The starting design was a nanobody modelled against a gamma-glutamylcyclotransferase family protein from Gloeobacter, which it contacted through all three CDR loops and part of its framework. Residues are numbered sequentially along each chain, not by an antibody scheme.

Target sequence: MLFFWHAVDYLFVYGTLRRGEGNHPLLTGRTTFAGPASCHGFLYTVEDRYPVLRLDKSGPAVVGELYCPIDAARSQLFANLDRLEGVDEGLYQPEVLEQSSGSWLVYTAGPALVAYCQPENRIVGEDWCRYRIERSRLGQD

Starting nanobody: QVQLQESGGGLVQPGGSLRLSCAASGTLADLLVLGWYRQAPGKERELVASILGNGTTHYAESVEGRFTISRDNVKNTLYLQMNSLKPEDTAMYYCRDRESDSWGQGTQVTVSS

The two are predicted to dock like this:
Amino acid sequence: MLFFWHAVDYLFVYGTLRRGEGNHPLLTGRTTFAGPASCHGFLYTVEDRYPVLRLDKSGPAVVGELYCPIDAARSQLFANLDRLEGVDEGLYQPEVLEQSSGSWLVYTAGPALVAYCQPENRIVGEDWCRYRIERSRLGQD
Amino acid sequence: QVQLQESGGGLVQPGGSLRLSCAASGTLADLLVLGWYRQAPGKERELVASILGNGTTHYAESVEGRFTISRDNVKNTLYLQMNSLKPEDTAMYYCRDRESDSWGQGTQVTVSS
């Protein structure tokens, strides 16, 4: 099934799909890296296993990366992303941001993960990779 | 890799109830997203209900208000209470740990008069 968010110009990733993170290989061979980027919102930890984003124009910059889908791989890429993000399961939900560079797909908190978007789970600085490294070091103490 | 085993299926009349159980080989409390899925003959497997580590639940529209997912971390068991069963609930039911993509072998639920 083709959804409207499968036609975006870019994929914005802020968590486990970023370079060096465990799910990044899903993008390999199916996208090209378009550079570091940010959007505005708040980032929350889901039990330190992965982050979840709530967009908010008044929020701080969320650290991320942009990827351009390769046309020949577009259908498979977005089917894999929707499955990874649990869209049918209500975990994350697709949102399309209109930016000066084009349309950006962002997976944000769906109905199931919105419960984790609480102050005690906030990732201050809105950078999952930095947070994960810092949490790993604390667990080693 | 967690191992999962469903039980509690069977034949039931419309309007009846069943409770499915899913025993886990690992520590259930360490599993963040658990769910029940079902597959009717000739159809794709679909989500029925999910439960997160913090207790938050999510239900398919077709079962909301009739089915209840719960977990007992002491007994290491995931449950699905199914009430007001309808013939369209007839399917093979599977439990799943989403993060490891581990599935049980399934338990059959048949609702017919």
């Amino acid at each position: 099934m083709l959804f409207f968010w499968h036609a975006v110009d870019y994929l914005f990733v802020y968590g486990t799909l970023r370079r060096g993170e465990g799910n990044h290989p899903l993008l390999t061979g199916r996208t090209t890296f378009a550079g570091p980027a940010s959007c505005h919102g708040f980032l929350y930890t889901v039990e330190d296993r992965y982050p979840v984003l709530r967009l908010d124009k008044s929020g701080p910059a969320v650290v991320g990366e942009l990827y351009c889908p390769i046309d020949a791989a577009r259908s498979q890429l977005f089917a894999n992303l929707d499955r990874l993000e649990g869209v049918d399961e209500g975990l994350y939900q697709p949102e399309v941001l209109e930016q000066s560079s084009g349309s950006w797909l962002v997976y944000t908190a769906g109905p199931a993960l919105v419960a984790y978007c609480q102050p005690e789970n906030r990732i201050v600085g809105e950078d999952w990779c930095r947070y994960r490294i810092e949490r790993s070091r604390l667990g080693q103490d | 890799q967690v191992q999962l085993q469903e039980s509690g299926g069977g034949l039931v009349q419309p309007g009846g109830s069943l409770r499915l159980s899913c025993a886990a080989s690992g520590t259930l409390a360490d599993l963040l997203v658990l769910g029940w899925y079902r597959q009717a003959p000739g159809k794709e497997r679909e989500l029925v209900a999910s439960i997160l580590g913090n207790g938050t639940t999510h239900y398919a529209e077709s079962v909301e208000g009739r089915f209840t997912i719960s977990r007992d971390n002491v007994k290491n068991t995931l449950y699905l209470q199914m009430n007001s069963l309808k013939p369209e609930d007839t399917a093979m039911y599977y439990c799943r740990d989403r993060e490891s993509d581990s599935w049980g072998q399934g338990t059959q639920v048949t609702v017919s008069s």

In CDR1, Leu32 rested against the target's Val46, Glu47, Arg49 and Tyr50, and Val33 against its Leu91. CDR2 lay along target residues Ala112, Ala115 and Tyr116. The nanobody's Tyr37, Leu47, His58, Arg96 and Arg98 gathered around the target's helical Glu89, while its Glu99 formed a salt bridge with the target's Arg49. All structures and binding outcomes described here are computational predictions, and none was measured.

Round 1 tested N54I in CDR2, and predicted affinity was about the same. Asn54 had touched the target's Tyr116 and made a backbone hydrogen bond with it. Isoleucine lost that bond but lay against both Ala115 and Tyr116, so added nonpolar contact may have offset the loss. The starting design was retained.

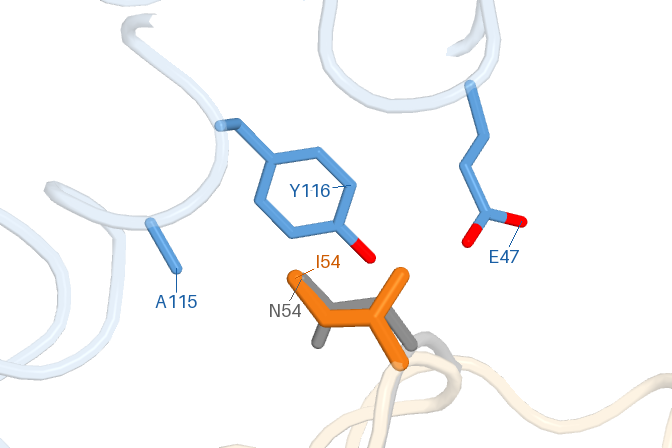
N54I near target Glu47, Ala115 and Tyr116, with the old side chain in gray, the new one in orange and target residues in blue. These views use one predicted model apiece and draw its polar contacts as dashes; the discussion ignores those that don't recur across predictions.

In round 2, the CDR2 mutation G53Y underperformed the starting design in silico. Gly53 had only grazed the target's Glu47 and Tyr116. The tyrosine variant could not be placed reliably on the target, so its contacts offered no explanation, and it was dropped.

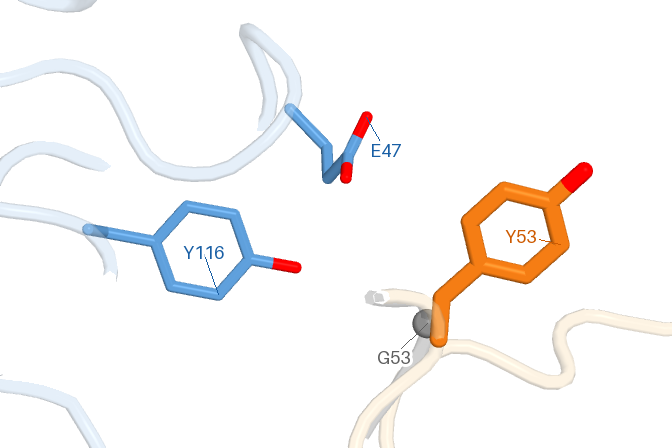
G53Y with target Glu47 and Tyr116.

Round 3 introduced R98H in CDR3, which lowered predicted affinity. Arg98 had hydrogen-bonded to the backbone of target Arg83 and Leu84, lain against Glu89 and Leu91, and formed a salt bridge with Glu89. Histidine is shorter and mostly uncharged, and probably could not replace these interactions, although its binding geometry was too uncertain to tell. Arg98 stayed.

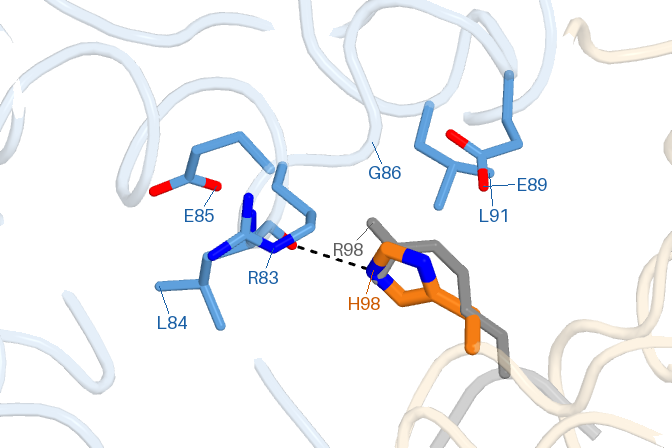
R98H beside target Arg83, Leu84, Glu89 and Leu91.

With L32F in round 4, predicted affinity was higher. Phenylalanine kept leucine's contacts with target Val46, Glu47, Arg49 and Tyr50 and also reached Tyr116. The larger, flat ring plausibly covered this partly aromatic surface more fully, enough to outweigh the loss of a backbone hydrogen bond from the nanobody's Asp30 to the target's Arg49. This became the best design so far.

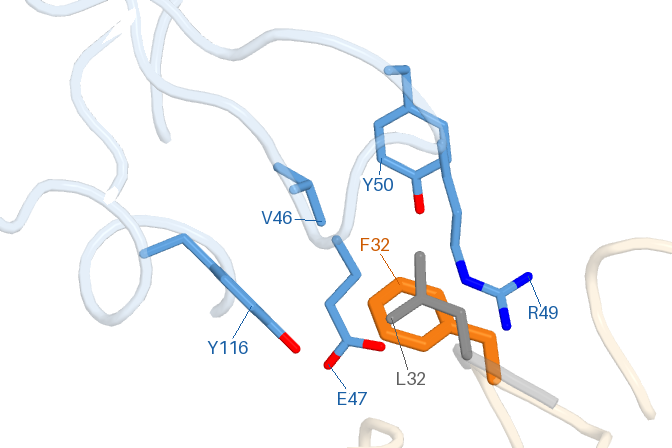
L32F among target Val46, Glu47, Arg49, Tyr50 and Tyr116.

Round 5 tried T56S in CDR2, which performed about as well in silico as the best design so far. Thr56 had rested on the target's Ala112, whereas serine, one methyl group smaller, only brushed Ala112 and Ala115. That small contact appeared to contribute little, and the mutation was not kept.

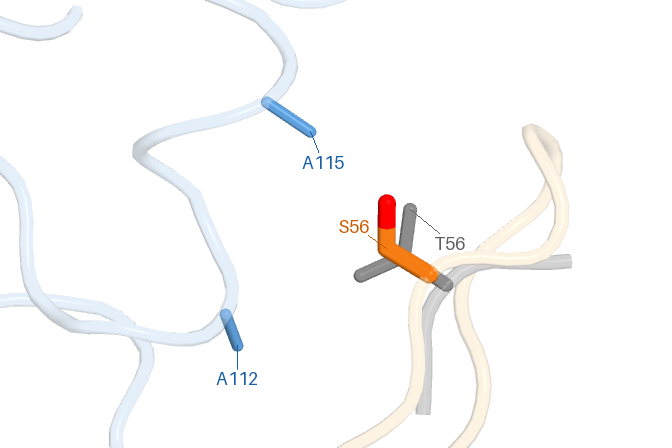
T56S next to target Ala112 and Ala115.

In round 6, G53R outperformed the best design so far in silico. Glycine had made no consistent contact, but arginine formed a salt bridge with the target's loop residue Glu47. This pairing apparently outweighed any repulsion from the target's nearby Arg49. Since tyrosine had fared poorly here, albeit before L32F, charge and flexibility seemed more useful than bulk alone. G53R was carried forward with L32F.

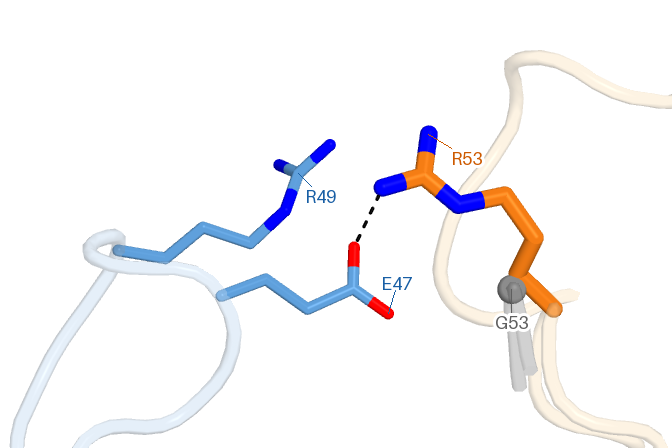
G53R with target Glu47 and Arg49.

Round 7 applied R98H to this updated design, and predicted affinity was again lower. Histidine kept the hydrogen bond to the target's Leu84 backbone and the contact with Leu91, but lost the bond to Arg83 and all interaction with Glu89. It seemed to give up much of arginine's role without supplying a replacement. An added contact between the nanobody's Phe32 and the target's Tyr50 did not compensate, and the mutation was discarded.

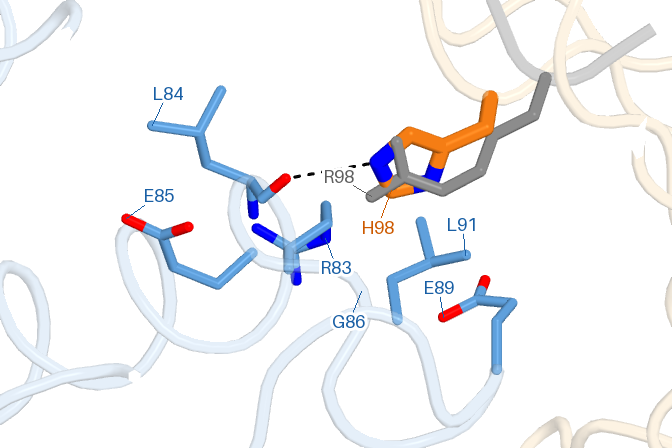
R98H near target Arg83, Leu84, Glu89 and Leu91.

The mutation in round 8, R96N in CDR3, underperformed in silico. Arg96 had formed a salt bridge with the target's Glu89, whereas the short, neutral asparagine made no lasting contact. The nanobody's Arg98 also lost its salt bridge and side-chain contact with Glu89, suggesting that Arg96 helped organize this part of the interface. Arg96 was retained.

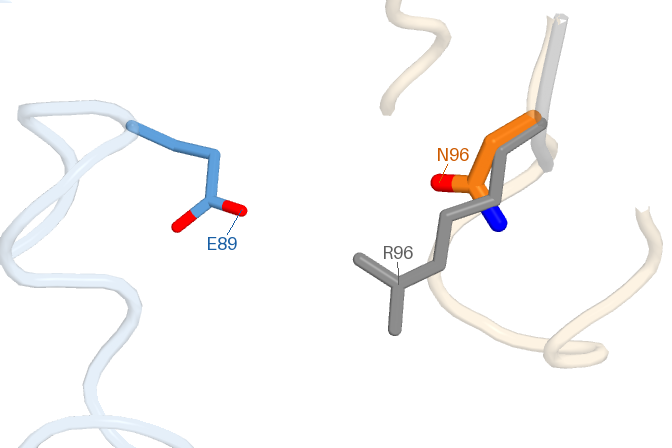
R96N and target Glu89.

Round 9 examined L52F in CDR2, and predicted affinity fell. Leucine had touched the target's Ala112, and phenylalanine extended to Leu113 and Tyr116 as well. Its neighbors shifted, however: Phe32 traded target Tyr116 for Tyr50, Thr56 traded Ala112 for Ala115, His58 lost contact with Glu89, and Asn54 gained a hydrogen bond to Tyr116. The ring may have won its extra contacts by disturbing a better overall fit, and Leu52 stayed.

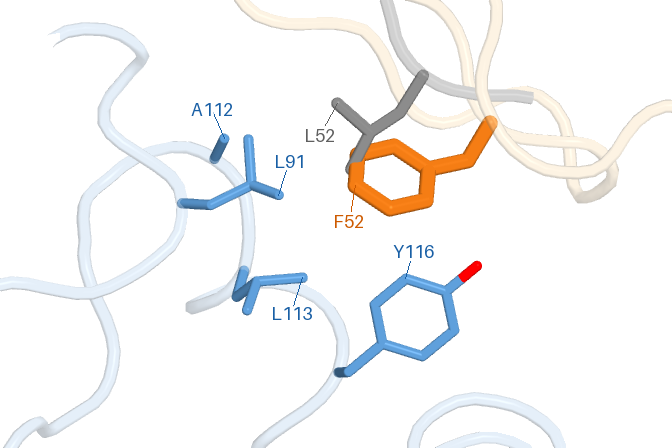
L52F with target Leu91, Ala112, Leu113 and Tyr116.

In round 10, T57E in CDR2 left predicted affinity essentially unchanged. Neither threonine nor glutamate engaged the target consistently, so the new charge presumably had nothing to pair with or repel. The nanobody's Phe32 picked up contact with the target's Tyr50, to no evident benefit. The mutation was not adopted.

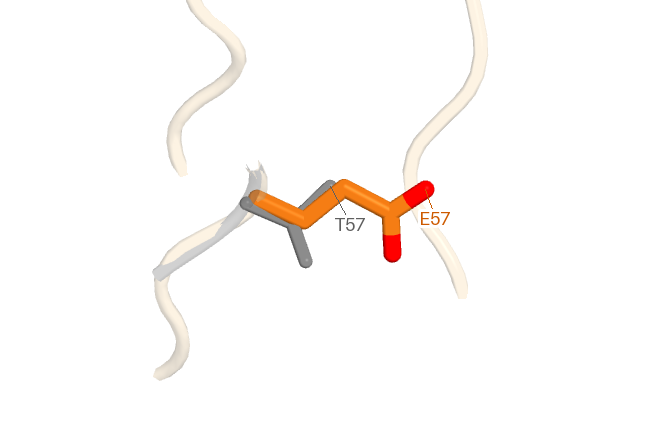
T57E, with no target residue close enough to be drawn.

Round 11 tested F32H, which underperformed the best design so far in silico. Histidine still touched the target's Arg49 and now lay against Tyr50 and hydrogen-bonded to it, but it lost phenylalanine's contacts with Val46, Glu47 and Tyr116. A smaller, more polar ring apparently covered too little of the site for a hydrogen bond to make up the difference. Phe32 was kept.

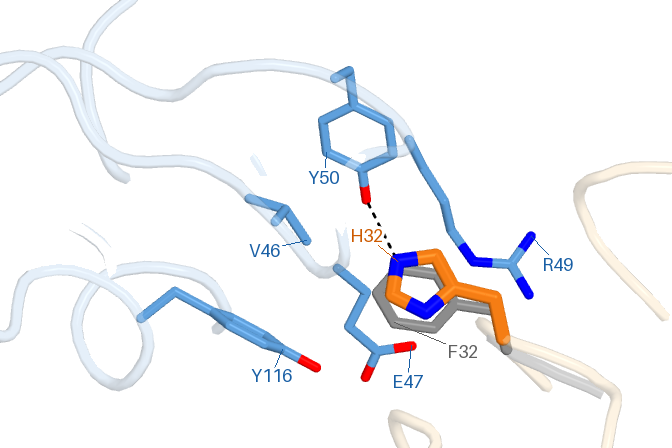
F32H among target Val46, Glu47, Arg49, Tyr50 and Tyr116.

For H58K in round 12, predicted affinity was lower. Lysine preserved this CDR2 position's hydrogen bond to the target's Asp88 backbone and its contact with Glu89, but lost contact with Gly90 and formed no salt bridge with either acidic residue. Histidine's flat ring may have fitted this stretch better than a flexible chain. Added contacts from the nanobody's Phe32 and Glu99 to the target's Tyr50 did not offset the change, which was rejected.

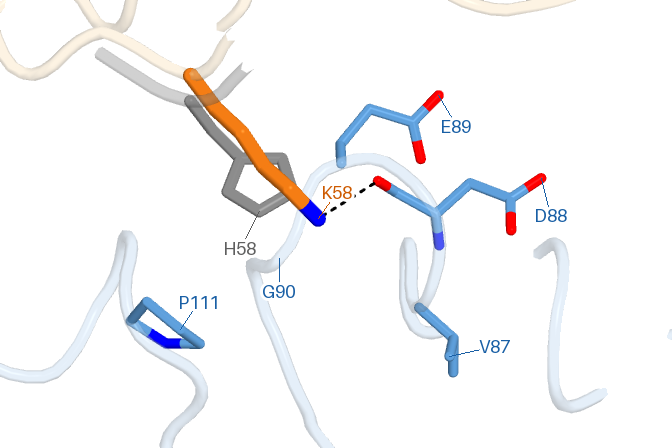
H58K beside target Asp88, Glu89 and Gly90.

In round 13, F32E gave a far lower predicted affinity. No dependable bound arrangement emerged, so the cause could only be inferred. Glutamate removed the ring that had met target Val46, Glu47, Arg49 and Tyr116, and would have put a negative charge near Glu47, with Arg49 apparently unable to compensate. The best design so far stood.

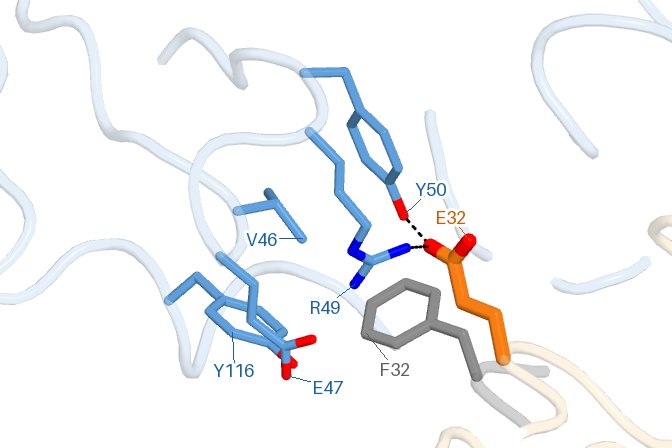
F32E with target Val46, Glu47, Arg49, Tyr50 and Tyr116.

Round 14 introduced R98F, which outperformed the best design so far in silico. Phenylalanine gave up arginine's salt bridge with target Glu89 and its hydrogen bonds to the Arg83 and Leu84 backbone, and instead lay against Gly86, Glu89 and Leu91. The nanobody's Glu99 also gained a hydrogen bond to the target's Tyr50. With Arg96 still pairing with Glu89, broad nonpolar contact may have been worth more than a second charge, a trade that the smaller, polar histidine had not managed. R98F joined L32F and G53R.

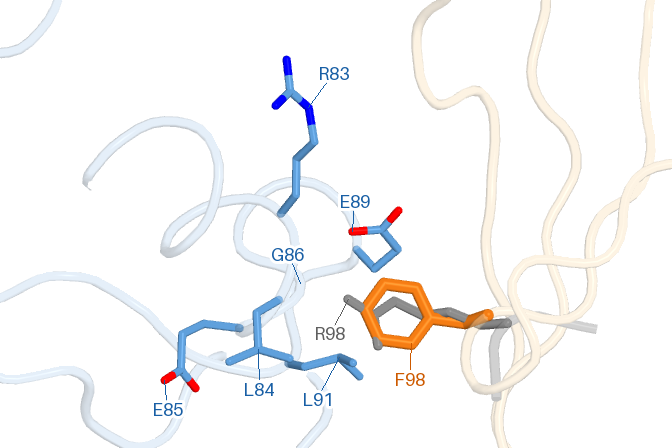
R98F near target Arg83, Leu84, Gly86, Glu89 and Leu91.

Round 15 revisited N54I on this background, with no appreciable change in predicted affinity. Asn54 now made only glancing contact with the target's Tyr116, and isoleucine sat against it more fully. As in round 1, the position seemed tolerant of either side chain, and Asn54 remained.

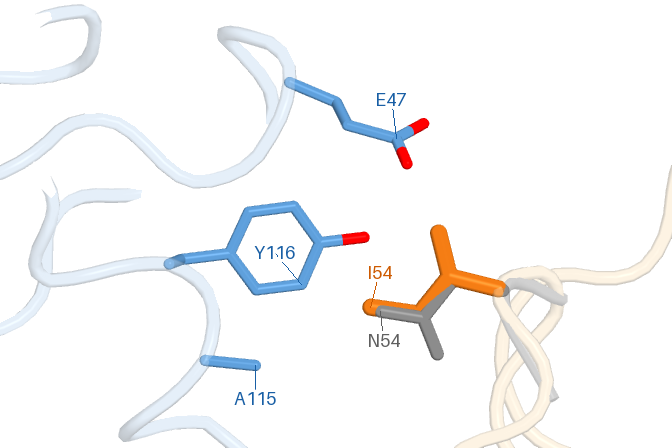
N54I with target Glu47, Ala115 and Tyr116.

In round 16, F32Y underperformed by a wide margin in silico. Phe32 had contacted target Val46, Glu47, Arg49, Tyr50 and Tyr116, whereas the tyrosine variant yielded no trustworthy model of the complex. Tyrosine adds only a hydroxyl group, which may have lacked room or a hydrogen-bonding partner, but no contacts were available to confirm this. The mutation was not kept.

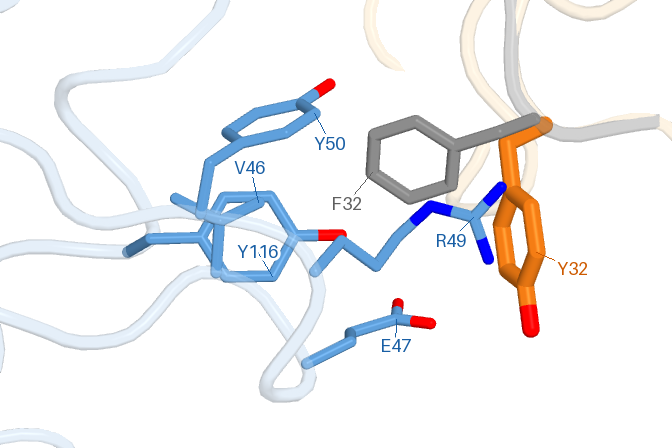
F32Y laid onto the earlier design's pose, with target Val46, Glu47, Arg49, Tyr50 and Tyr116.

The best design overall came from round 14 and carried L32F, G53R and R98F. Its predicted affinity was far higher than that of the starting nanobody, and its interface was modelled with confidence.

Final nanobody: QVQLQESGGGLVQPGGSLRLSCAASGTLADLFVLGWYRQAPGKERELVASILRNGTTHYAESVEGRFTISRDNVKNTLYLQMNSLKPEDTAMYYCRDFESDSWGQGTQVTVSS

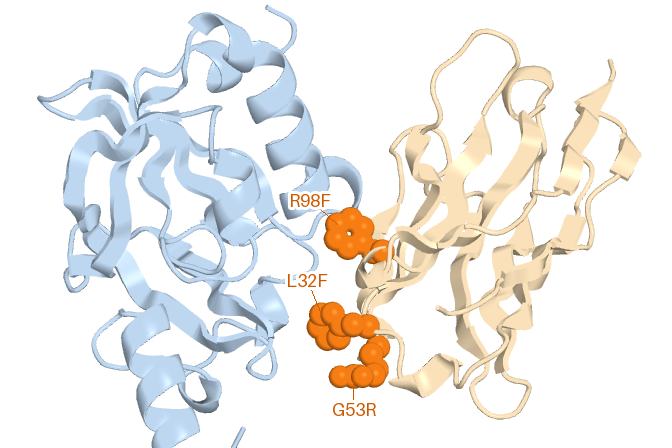
The whole final complex, with the target in pale blue, the nanobody in pale orange and side chains that differ from the start as orange spheres.

Taken together, the predictions favored a phenylalanine at each of two sites, supported by specific charge pairs. Nanobody position 32 needed a large nonpolar side chain against target Val46, Glu47, Arg49, Tyr50 and Tyr116, while position 98 did best with a nonpolar ring against Gly86, Glu89 and Leu91. Arginine was favored at position 53 to pair with the target's Glu47, and at position 96 to pair with its Glu89. His58 suited the target's Asp88 to Gly90 stretch, and the moderately sized Leu52 suited Leu91 and Ala112. The nanobody's Tyr37 and Ser50 also hydrogen-bonded to target Glu89, and its Glu99 engaged Arg49 and Tyr50, although these positions were never varied.

The predictions argued against polar or charged side chains at position 32, including tyrosine, and against aromatic bulk at 52 or 53, asparagine at 96, lysine at 58 and histidine at 98. The mutations tried at positions 54, 56 and 57 made little difference to predicted affinity.